# An antibody interface with RNA-binding S4

The surface that this antibody Fv covers on RNA-binding S4, a protein from Alphaproteobacteria, consists of a short helix, neighbouring strands and the loops around them. Every structure and outcome described here comes from computation, not from measurement.

Target: MSAESLRIDKWLWFSRFSKTRTAAQELCEAGHVSVNGEKVLKVSREIRIGDELDILRGSVRFHVRVTGLSDKRLGAPAARELYEHLTAPENLKPPRERAFELRPSGSGRPTKKDRRALNRLKGKF

Starting design: VH: EVTLKESGPALVKPTQTLTLTCTFSGFSLSLDLVRLGWIRQPPGKALEWLANIWFNGLANYNPSLKNRLTISKDTSKNQVVLTMTNMDPVDTATYYCARTQFSGFAVWGQGTMVTVSS VL: DIQMTQSPSSLSASVGDRVTITCLASEDISDYLAWYQQKPGKAPKLLIYAASILQSGVPSRFSGSGSGTDYTLTISSLQPEDFATYYCQQSLLTPLTFGGGTKVEIK

Here is the predicted structure of the unmutated complex.
Amino acid sequence: MSAESLRIDKWLWFSRFSKTRTAAQELCEAGHVSVNGEKVLKVSREIRIGDELDILRGSVRFHVRVTGLSDKRLGAPAARELYEHLTAPENLKPPRERAFELRPSGSGRPTKKDRRALNRLKGKF
Amino acid sequence: EVTLKESGPALVKPTQTLTLTCTFSGFSLSLDLVRLGWIRQPPGKALEWLANIWFNGLANYNPSLKNRLTISKDTSKNQVVLTMTNMDPVDTATYYCARTQFSGFAVWGQGTMVTVSS
Amino acid sequence: DIQMTQSPSSLSASVGDRVTITCLASEDISDYLAWYQQKPGKAPKLLIYAASILQSGVPSRFSGSGSGTDYTLTISSLQPEDFATYYCQQSLLTPLTFGGGTKVEIK
């Protein structure tokens, strides 16, 4: 049994990119899901096999191609059959800085620029 | 019972195109989640993935061989066909077709040995 | 490409031994990992998928564990039919890649 398209909110739930359909809708409404480079404006947006999705879940970005549709939420191994990764999942928050101070001792007060510099360095990890 | 069987020439000359057919039974490629893949193994060496094909028309290929490989299906004949152009002696290997399930190759054919030499 | 490094490349063991084989991925593969057994002259046989899930019909003495980049296949009590070569394989990204294999031989 197969359909030619499926609503993005159902697909995100069935593929386990979200725990519930409501969480999938919230992900779309937050602007965290794009289909073929276009942000999802409506949670009822339909997707098809071959579509490319960008999904930001928490701090992790996923870039996947839809390889299957489903009529129900699948268990974890089966859910992985609904998509293929186009790039490795990317953690957008850098690892916590350890044992190092990024500013020289005695350099003065920290600033907003210093915080942005720290965030950029953390993004390398 | 799910079965897969590879067929094709045992000997190919350098520069020729290899055509391999995987004939299957006990399942249908019309199932959206089912994939067939081709994997080869040079004598005494590790396995190398070549290509996968889905019922839905998607295919992907090992990038190092992408411009040499074409994978297609004929669901009416229960067959998947792999072609590999410009064969070279380094392509000598046993070629397997296999069916995926849950991101693993769960069912394999017995393989067919292809020797590339003058 | 994600490289898969198996160790050891070979080992000798006796019937009844506990055997462990390790597989190291060059980057996090998120449990997209399978284990195969291959006997001479035969096709590989799937043992474990999703890093730790036992394939139907595979004896319970086989188990998989690990996460991230480090994965292990364990045979809790080696049987005569377990002397074979074992391969890991990642399925996170194309090209799908296999480890170099671990040959398990009679001591």

Binder residues carry H: for the heavy chain or L: for the light chain, and target residues have no prefix. Numbering runs sequentially along each chain, without an antibody numbering scheme.

At the start, CDR-H2 lies against Ile49 and Thr67 and hydrogen-bonds to Glu84, while CDR-H3 meets the helix at Pro77, Ala78 and Glu81. The light chain covers Pro77 and Arg80 in that helix and the stretch from Tyr83 to Pro89. Each mutant is made from the best design so far and compared with it, and its substitutions are kept only if it comes out ahead.

## The light chain beside Arg80 and His85

The first mutant combines L:Tyr32Leu in CDR-L1 with L:Ala50Gln in CDR-L2, and computed binding goes down. The tyrosine rests against Arg80 and His85 and hydrogen-bonds to Tyr83 and His85, whereas leucine keeps only the packing with Arg80. L:Gln50 reaches Pro77 and bonds to its backbone, but L:Tyr49 leaves that proline and L:Asp31 loses its backbone bond to Arg80. The new contact apparently does not repay these losses.

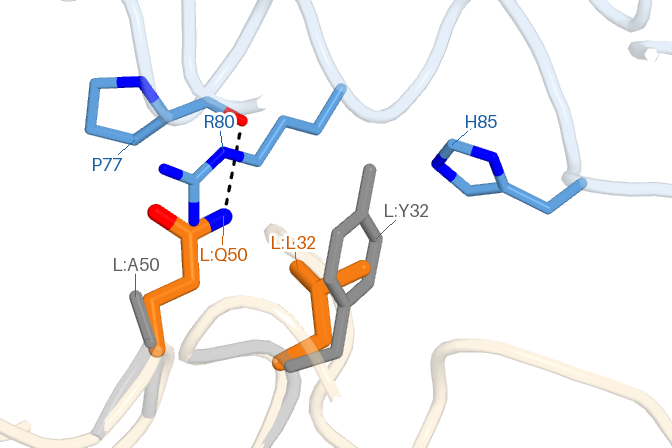
L:Tyr32Leu and L:Ala50Gln near Pro77, Arg80 and His85, with the old binder laid onto the new pose, old side chains gray, new ones orange and target residues blue. Throughout, dashed lines are the polar contacts of just the one model drawn; the discussion ignores those that don't recur across predictions.

L:Tyr32Gln with L:Ile53Pro comes out behind in the prediction. Glutamine packs and hydrogen-bonds with Arg80 but leaves Tyr83 and His85, and proline gives up the isoleucine's nonpolar contact with Pro77. The binder shifts, so that Arg80 bonds to the backbone of CDR-L3 instead of CDR-L1. Either substitution could be responsible.

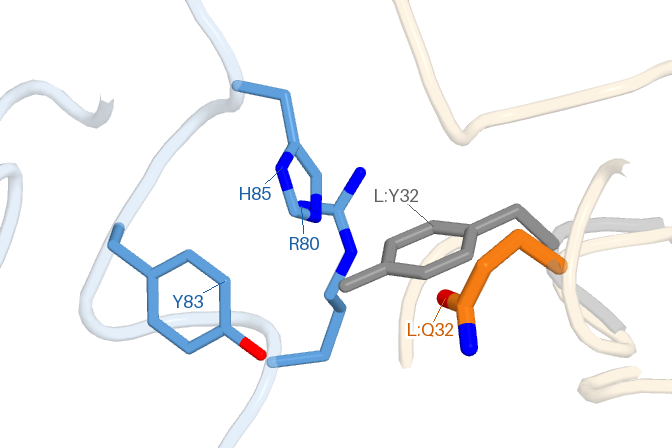
L:Tyr32Gln with Arg80, Tyr83 and His85.

## The helix and the patch around Ile49 and Thr67

Pairing H:Asp32Thr in CDR-H1 with H:Phe102Leu in CDR-H3 lowers computed binding. The aspartate only grazes the target, and threonine makes no lasting contact. Leucine keeps the phenylalanine's packing against Pro77 and Ala78 and its backbone hydrogen bond to Glu81, so the contacts do not explain the drop.

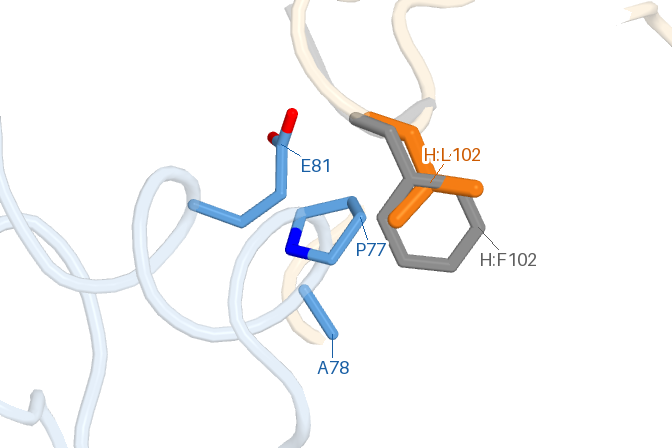
H:Phe102Leu beside Pro77, Ala78 and Glu81, with the old binder laid onto the new pose.

With H:Asn56Leu and L:Tyr32Asp, the mutant falls far behind in the prediction. H:Asn56 normally touches Ile49 and hydrogen-bonds to the Thr67 backbone, a bond that a leucine side chain cannot make. Aspartate puts a short, charged group where a broad ring lay against Arg80 and His85. The mutant cannot be placed reliably on the target, so its contacts are unknown.

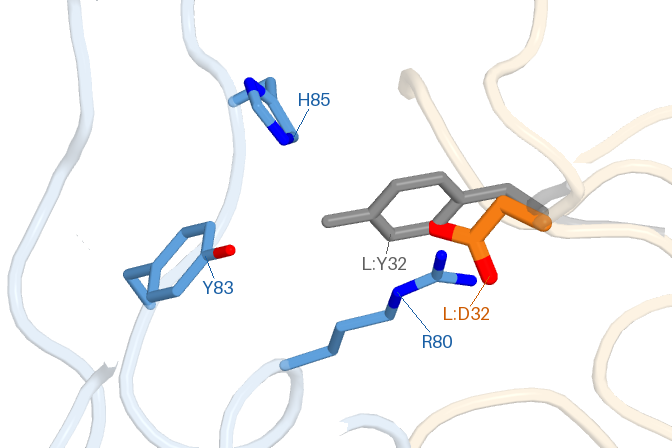
L:Tyr32Asp laid onto the earlier design's pose, near Arg80, Tyr83 and His85.

H:Leu58Gln together with H:Ser103Thr sends computed binding sharply down. H:Leu58 in CDR-H2 lies across Ile49 and Thr67, while H:Ser103 in CDR-H3 merely brushes Arg80 and Glu81. No dependable pose emerges. Putting a polar amide on the leucine's largely nonpolar patch is a plausible cause, though the threonine may contribute.

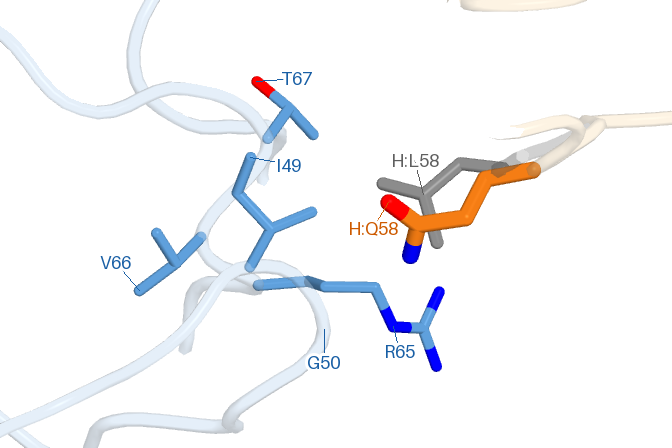
H:Leu58Gln laid onto the earlier design's pose, near Ile49, Arg65 and Thr67.

The mutant carrying H:Trp54Gln and H:Phe102Arg comes out behind in the prediction. Glutamine stays against Thr67, as tryptophan did, and adds a hydrogen bond to its backbone, while H:Arg35 also bonds to Thr67. H:Arg102 keeps the backbone bond to Glu81 but loses Pro77 and Ala78. Those small nonpolar residues probably suit a flat ring better than a flexible, charged chain.

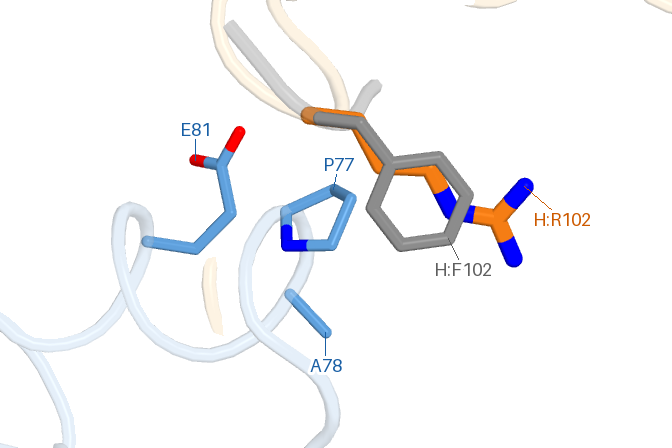
H:Phe102Arg with Pro77, Ala78 and Glu81.

## The light chain along the Pro89 loop

When H:Asp32Asn is combined with L:Leu93Ser, computed binding drops steeply. The heavy-chain substitution removes a charge at the fringe of the interface. The other shortens a CDR-L3 side chain that covers His85, Thr87 and Ala88. Losing that cover seems the likelier cause, but the mutant's pose is too uncertain to confirm it.

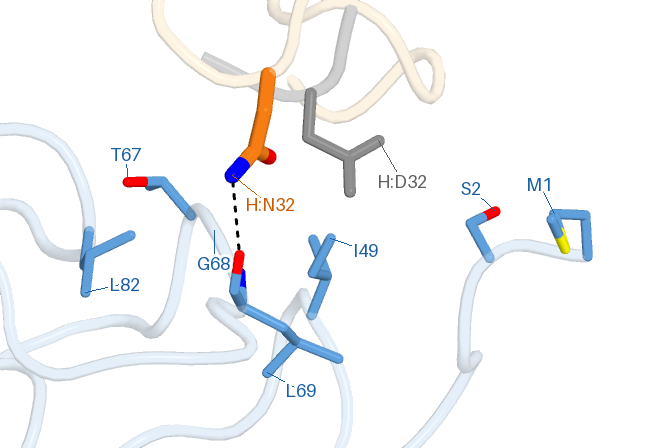
H:Asp32Asn among target residues including Ser2, Thr67 and Leu69.

L:Ser30Tyr with L:Ile53Ser comes out ahead in the prediction. L:Ser30 offers only a backbone hydrogen bond to Arg80. In its place, tyrosine reaches Pro89 and Leu121 and hydrogen-bonds to the Pro89 backbone, while L:Ser53 lets go of Pro77. Aromatic rings fit well against proline, which may explain the gain, although neither substitution is tested alone. Both are carried forward in the best design so far.

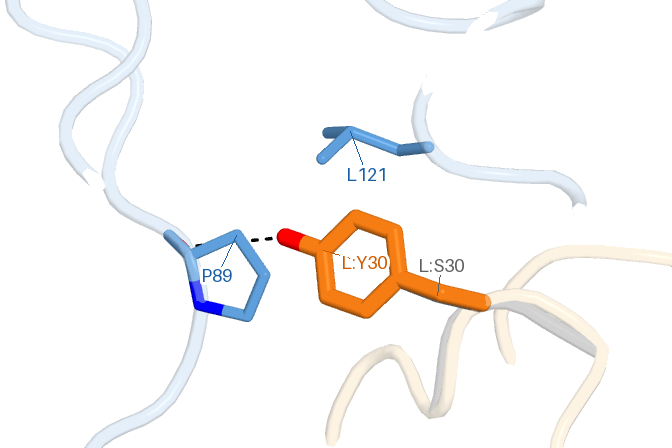
L:Ser30Tyr beside Pro89 and Leu121, with the old binder laid onto the new pose.

## The heavy chain between Ile49 and Glu81

On this new background, H:Asn56Ile and H:Phe102Arg bring computed binding far down. Isoleucine still touches Ile49 but lacks the asparagine's bond to the Thr67 backbone. Arginine again loses Pro77 and Ala78 while keeping the backbone bond to Glu81. The lost helix packing probably matters, and a branched, nonpolar side chain may also fit poorly at H:56.

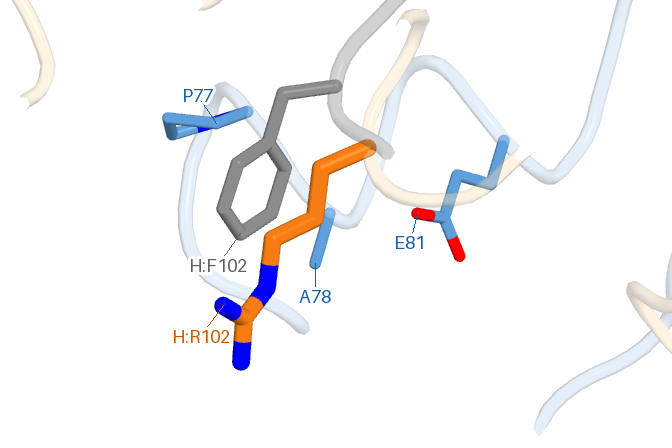
H:Phe102Arg near Pro77, Ala78 and Glu81.

H:Arg35Tyr plus H:Leu58Ile ends up far behind in the prediction. In the best design so far, H:Arg35 of CDR-H1 forms a salt bridge with Glu81, which the neutral tyrosine trades for packing against Thr67. Isoleucine meets Arg65 instead of Ile49 and Thr67, and L:Tyr30 picks up Phe125. Both the charge pair and the leucine's particular shape may be worth more than the contacts that replace them.

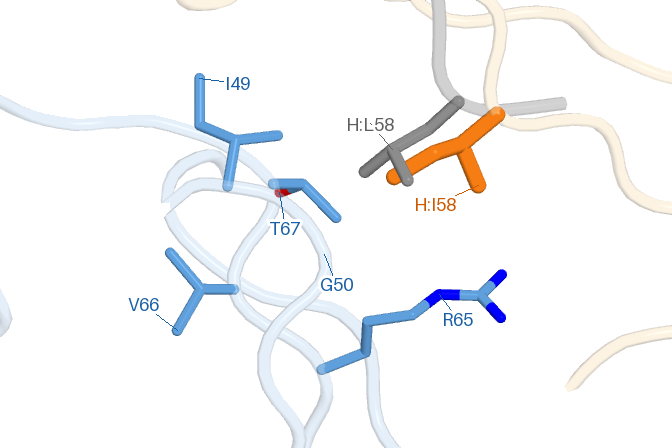
H:Leu58Ile with Ile49, Gly50, Arg65, Val66 and Thr67.

## CDR-L1 and the target's C-terminal end

Making L:Asp31Gly and L:Tyr32Gln together takes computed binding down. L:Asp31 now lies against Lys122, and glycine has no side chain to hold that contact. Glutamine only skims Arg80 and Phe125, without the tyrosine's packing or its hydrogen bond to His85. This suggests that a polar side chain alone cannot stand in for the hydroxyl-bearing ring.

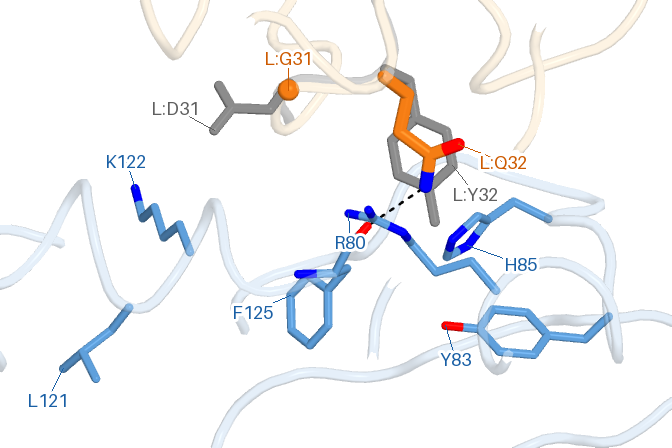
L:Tyr32Gln and L:Asp31Gly near Arg80, His85, Lys122 and Phe125.

H:Arg35Asn with L:Tyr32Arg produces a large fall in computed binding. The salt bridge to Glu81 disappears, and the binder adopts a different pose, with H:Asn35 bonded to the backbone of the target's Leu92 and L:Arg32 against Lys122. Removing a positive charge near Glu81 while adding one near Arg80 could well disfavor the original arrangement.

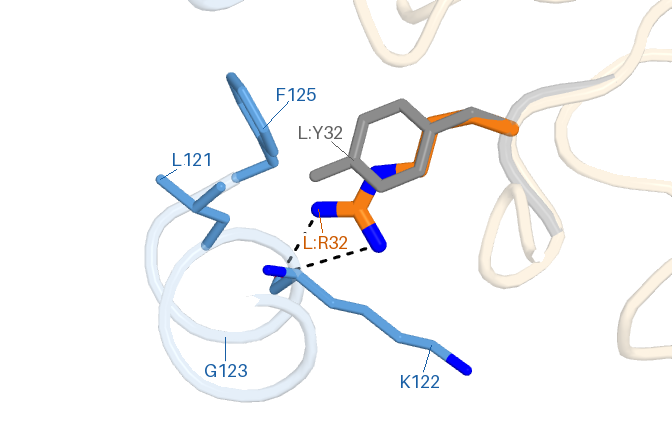
L:Tyr32Arg near Leu121, Lys122 and Phe125, with the old binder laid onto the new pose.

## The heavy-chain loops and CDR-L3

The mutant with H:Asp32Gly and H:Asn56Ser comes out ahead in the prediction. Glycine drops the aspartate's faint touch on Thr67, and serine stays against Ile49 without bonding to the Thr67 backbone. No contact is gained that would explain the improvement, but that hydrogen bond appears dispensable here. Both substitutions join the best design so far.

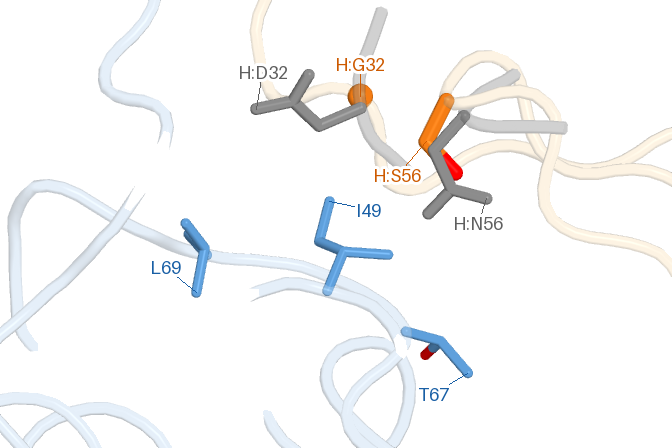
H:Asn56Ser and H:Asp32Gly with Ile49, Thr67 and Leu69.

The reversal H:Ser56Asn, paired with H:Ser103Arg, leaves computed binding about level. Asparagine touches Ile49 just as serine does. H:Ser103, which by now has a backbone bond to Glu81, gives way to an arginine that bonds to the backbones of Arg80 and Tyr83. Elsewhere, H:Arg35 gains a salt bridge with Glu84, L:Tyr30 a backbone bond to Arg80, and L:Tyr49 packing with Pro77. Added contacts evidently need not improve a prediction, and neither substitution is kept.

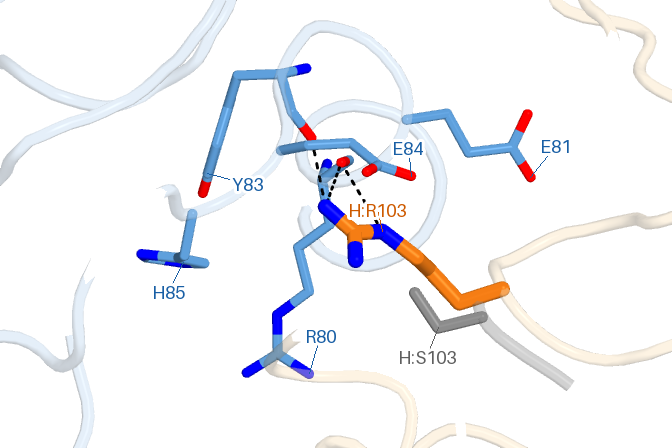
H:Ser103Arg with Arg80, Glu81, Tyr83, Glu84 and His85.

With H:Trp54Ser and H:Phe102Tyr, computed binding goes down. Serine loses the tryptophan's contact with Thr67, and H:Arg35 now packs and hydrogen-bonds there. Tyrosine preserves the phenylalanine's contacts with the helix. The missing tryptophan ring is the more visible loss, although an added hydroxyl beside Pro77 and Ala78 may carry its own cost.

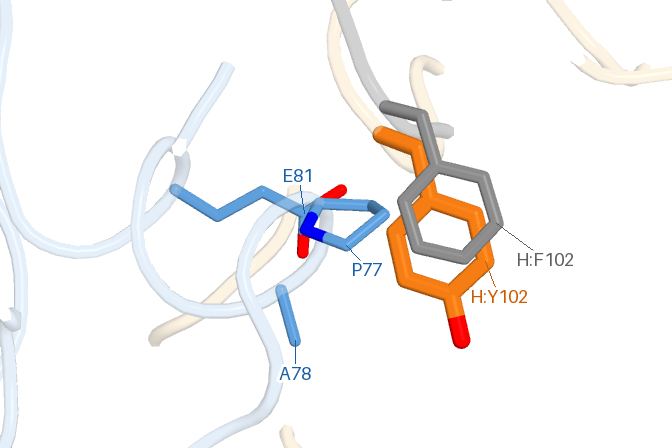
H:Phe102Tyr beside Pro77, Ala78 and Glu81.

L:Leu92His and L:Leu93Gln, neighbours in CDR-L3, put the mutant far behind in the prediction. Both leucines press against His85, and L:Leu93 extends over Thr87 and Ala88. Their more polar replacements yield no trustworthy pose. Together with the earlier serine at L:93, this suggests that the stretch favors nonpolar cover.

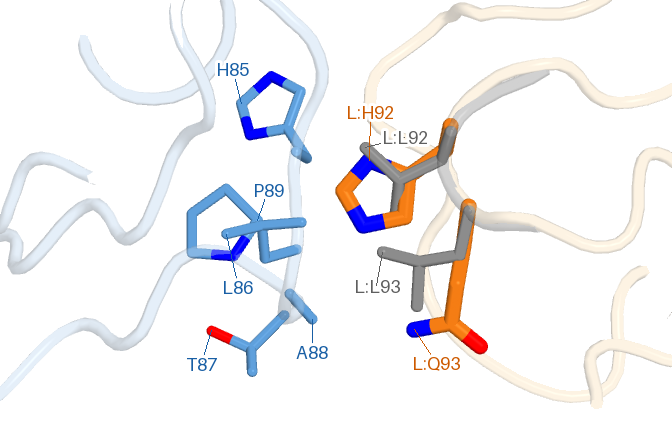
L:Leu92His and L:Leu93Gln laid onto the earlier design's pose, along His85 to Pro89.

Combining H:Gly32Thr with H:Ser103Asn makes computed binding go up. Threonine lightly touches Thr67, Gly68 and Leu69, where glycine has no stable contact. Asparagine sits loosely by Arg80 and Glu81 without the serine's backbone bond, and L:Tyr30 gains a backbone bond to Arg80. These small changes do not clearly explain the gain. Threonine at H:32 also appears in an earlier mutant that falls behind, so its partner or background probably matters. Both substitutions are kept.

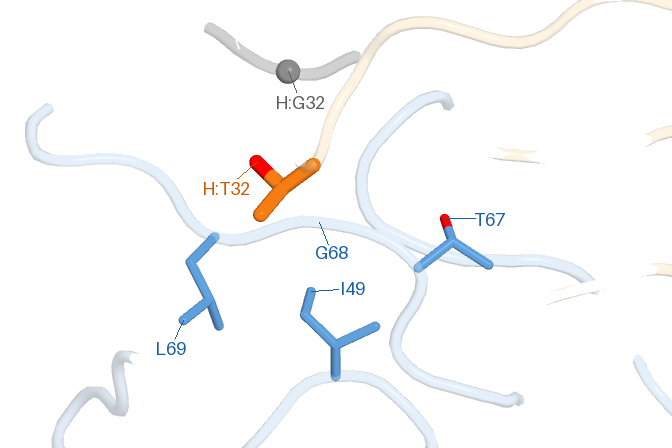
H:Gly32Thr with Ile49, Thr67, Gly68 and Leu69.

## The whole interface

This last mutant is the best design overall, far ahead of the start in the prediction and with a confidently modelled interface. Its net substitutions are H:Asp32Thr, H:Asn56Ser, H:Ser103Asn, L:Ser30Tyr and L:Ile53Ser.

Final design: VH: EVTLKESGPALVKPTQTLTLTCTFSGFSLSLTLVRLGWIRQPPGKALEWLANIWFSGLANYNPSLKNRLTISKDTSKNQVVLTMTNMDPVDTATYYCARTQFNGFAVWGQGTMVTVSS VL: DIQMTQSPSSLSASVGDRVTITCLASEDIYDYLAWYQQKPGKAPKLLIYAASSLQSGVPSRFSGSGSGTDYTLTISSLQPEDFATYYCQQSLLTPLTFGGGTKVEIK

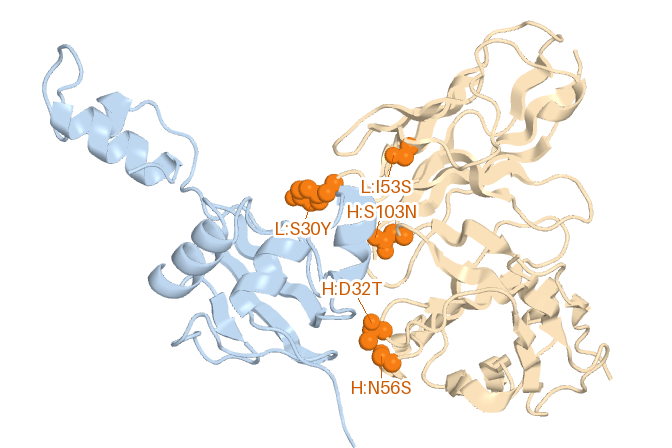
The whole final complex, with the target pale blue, the binder pale orange and side chains that differ from the start as orange spheres.

Because the substitutions come in pairs, preferences at single positions remain inferences. On the light chain, the predictions favor tyrosine at L:32 against Arg80 and His85, tyrosine at L:30 reaching Pro89, and leucines at L:92 and L:93 over His85 and the following loop. On the heavy chain, they favor phenylalanine at H:102 on Pro77 and Ala78, tryptophan at H:54 on Thr67, and leucine at H:58 across Ile49 and Thr67. They also favor keeping arginine at H:35, which pairs with Glu81 or Glu84 in some models. H:Asn60 hydrogen-bonds to Glu84 in both the starting and final designs, but is never varied.

The predictions leave room for change at H:32, H:103 and L:53, and accept a small polar residue, serine or asparagine, at H:56. They disfavor mutants that put leucine or isoleucine there, replace the central aromatic rings, or make the leucines at H:58, L:92 and L:93 polar. On this surface, they generally favor preserving aromatic and nonpolar packing over trading it for new hydrogen bonds.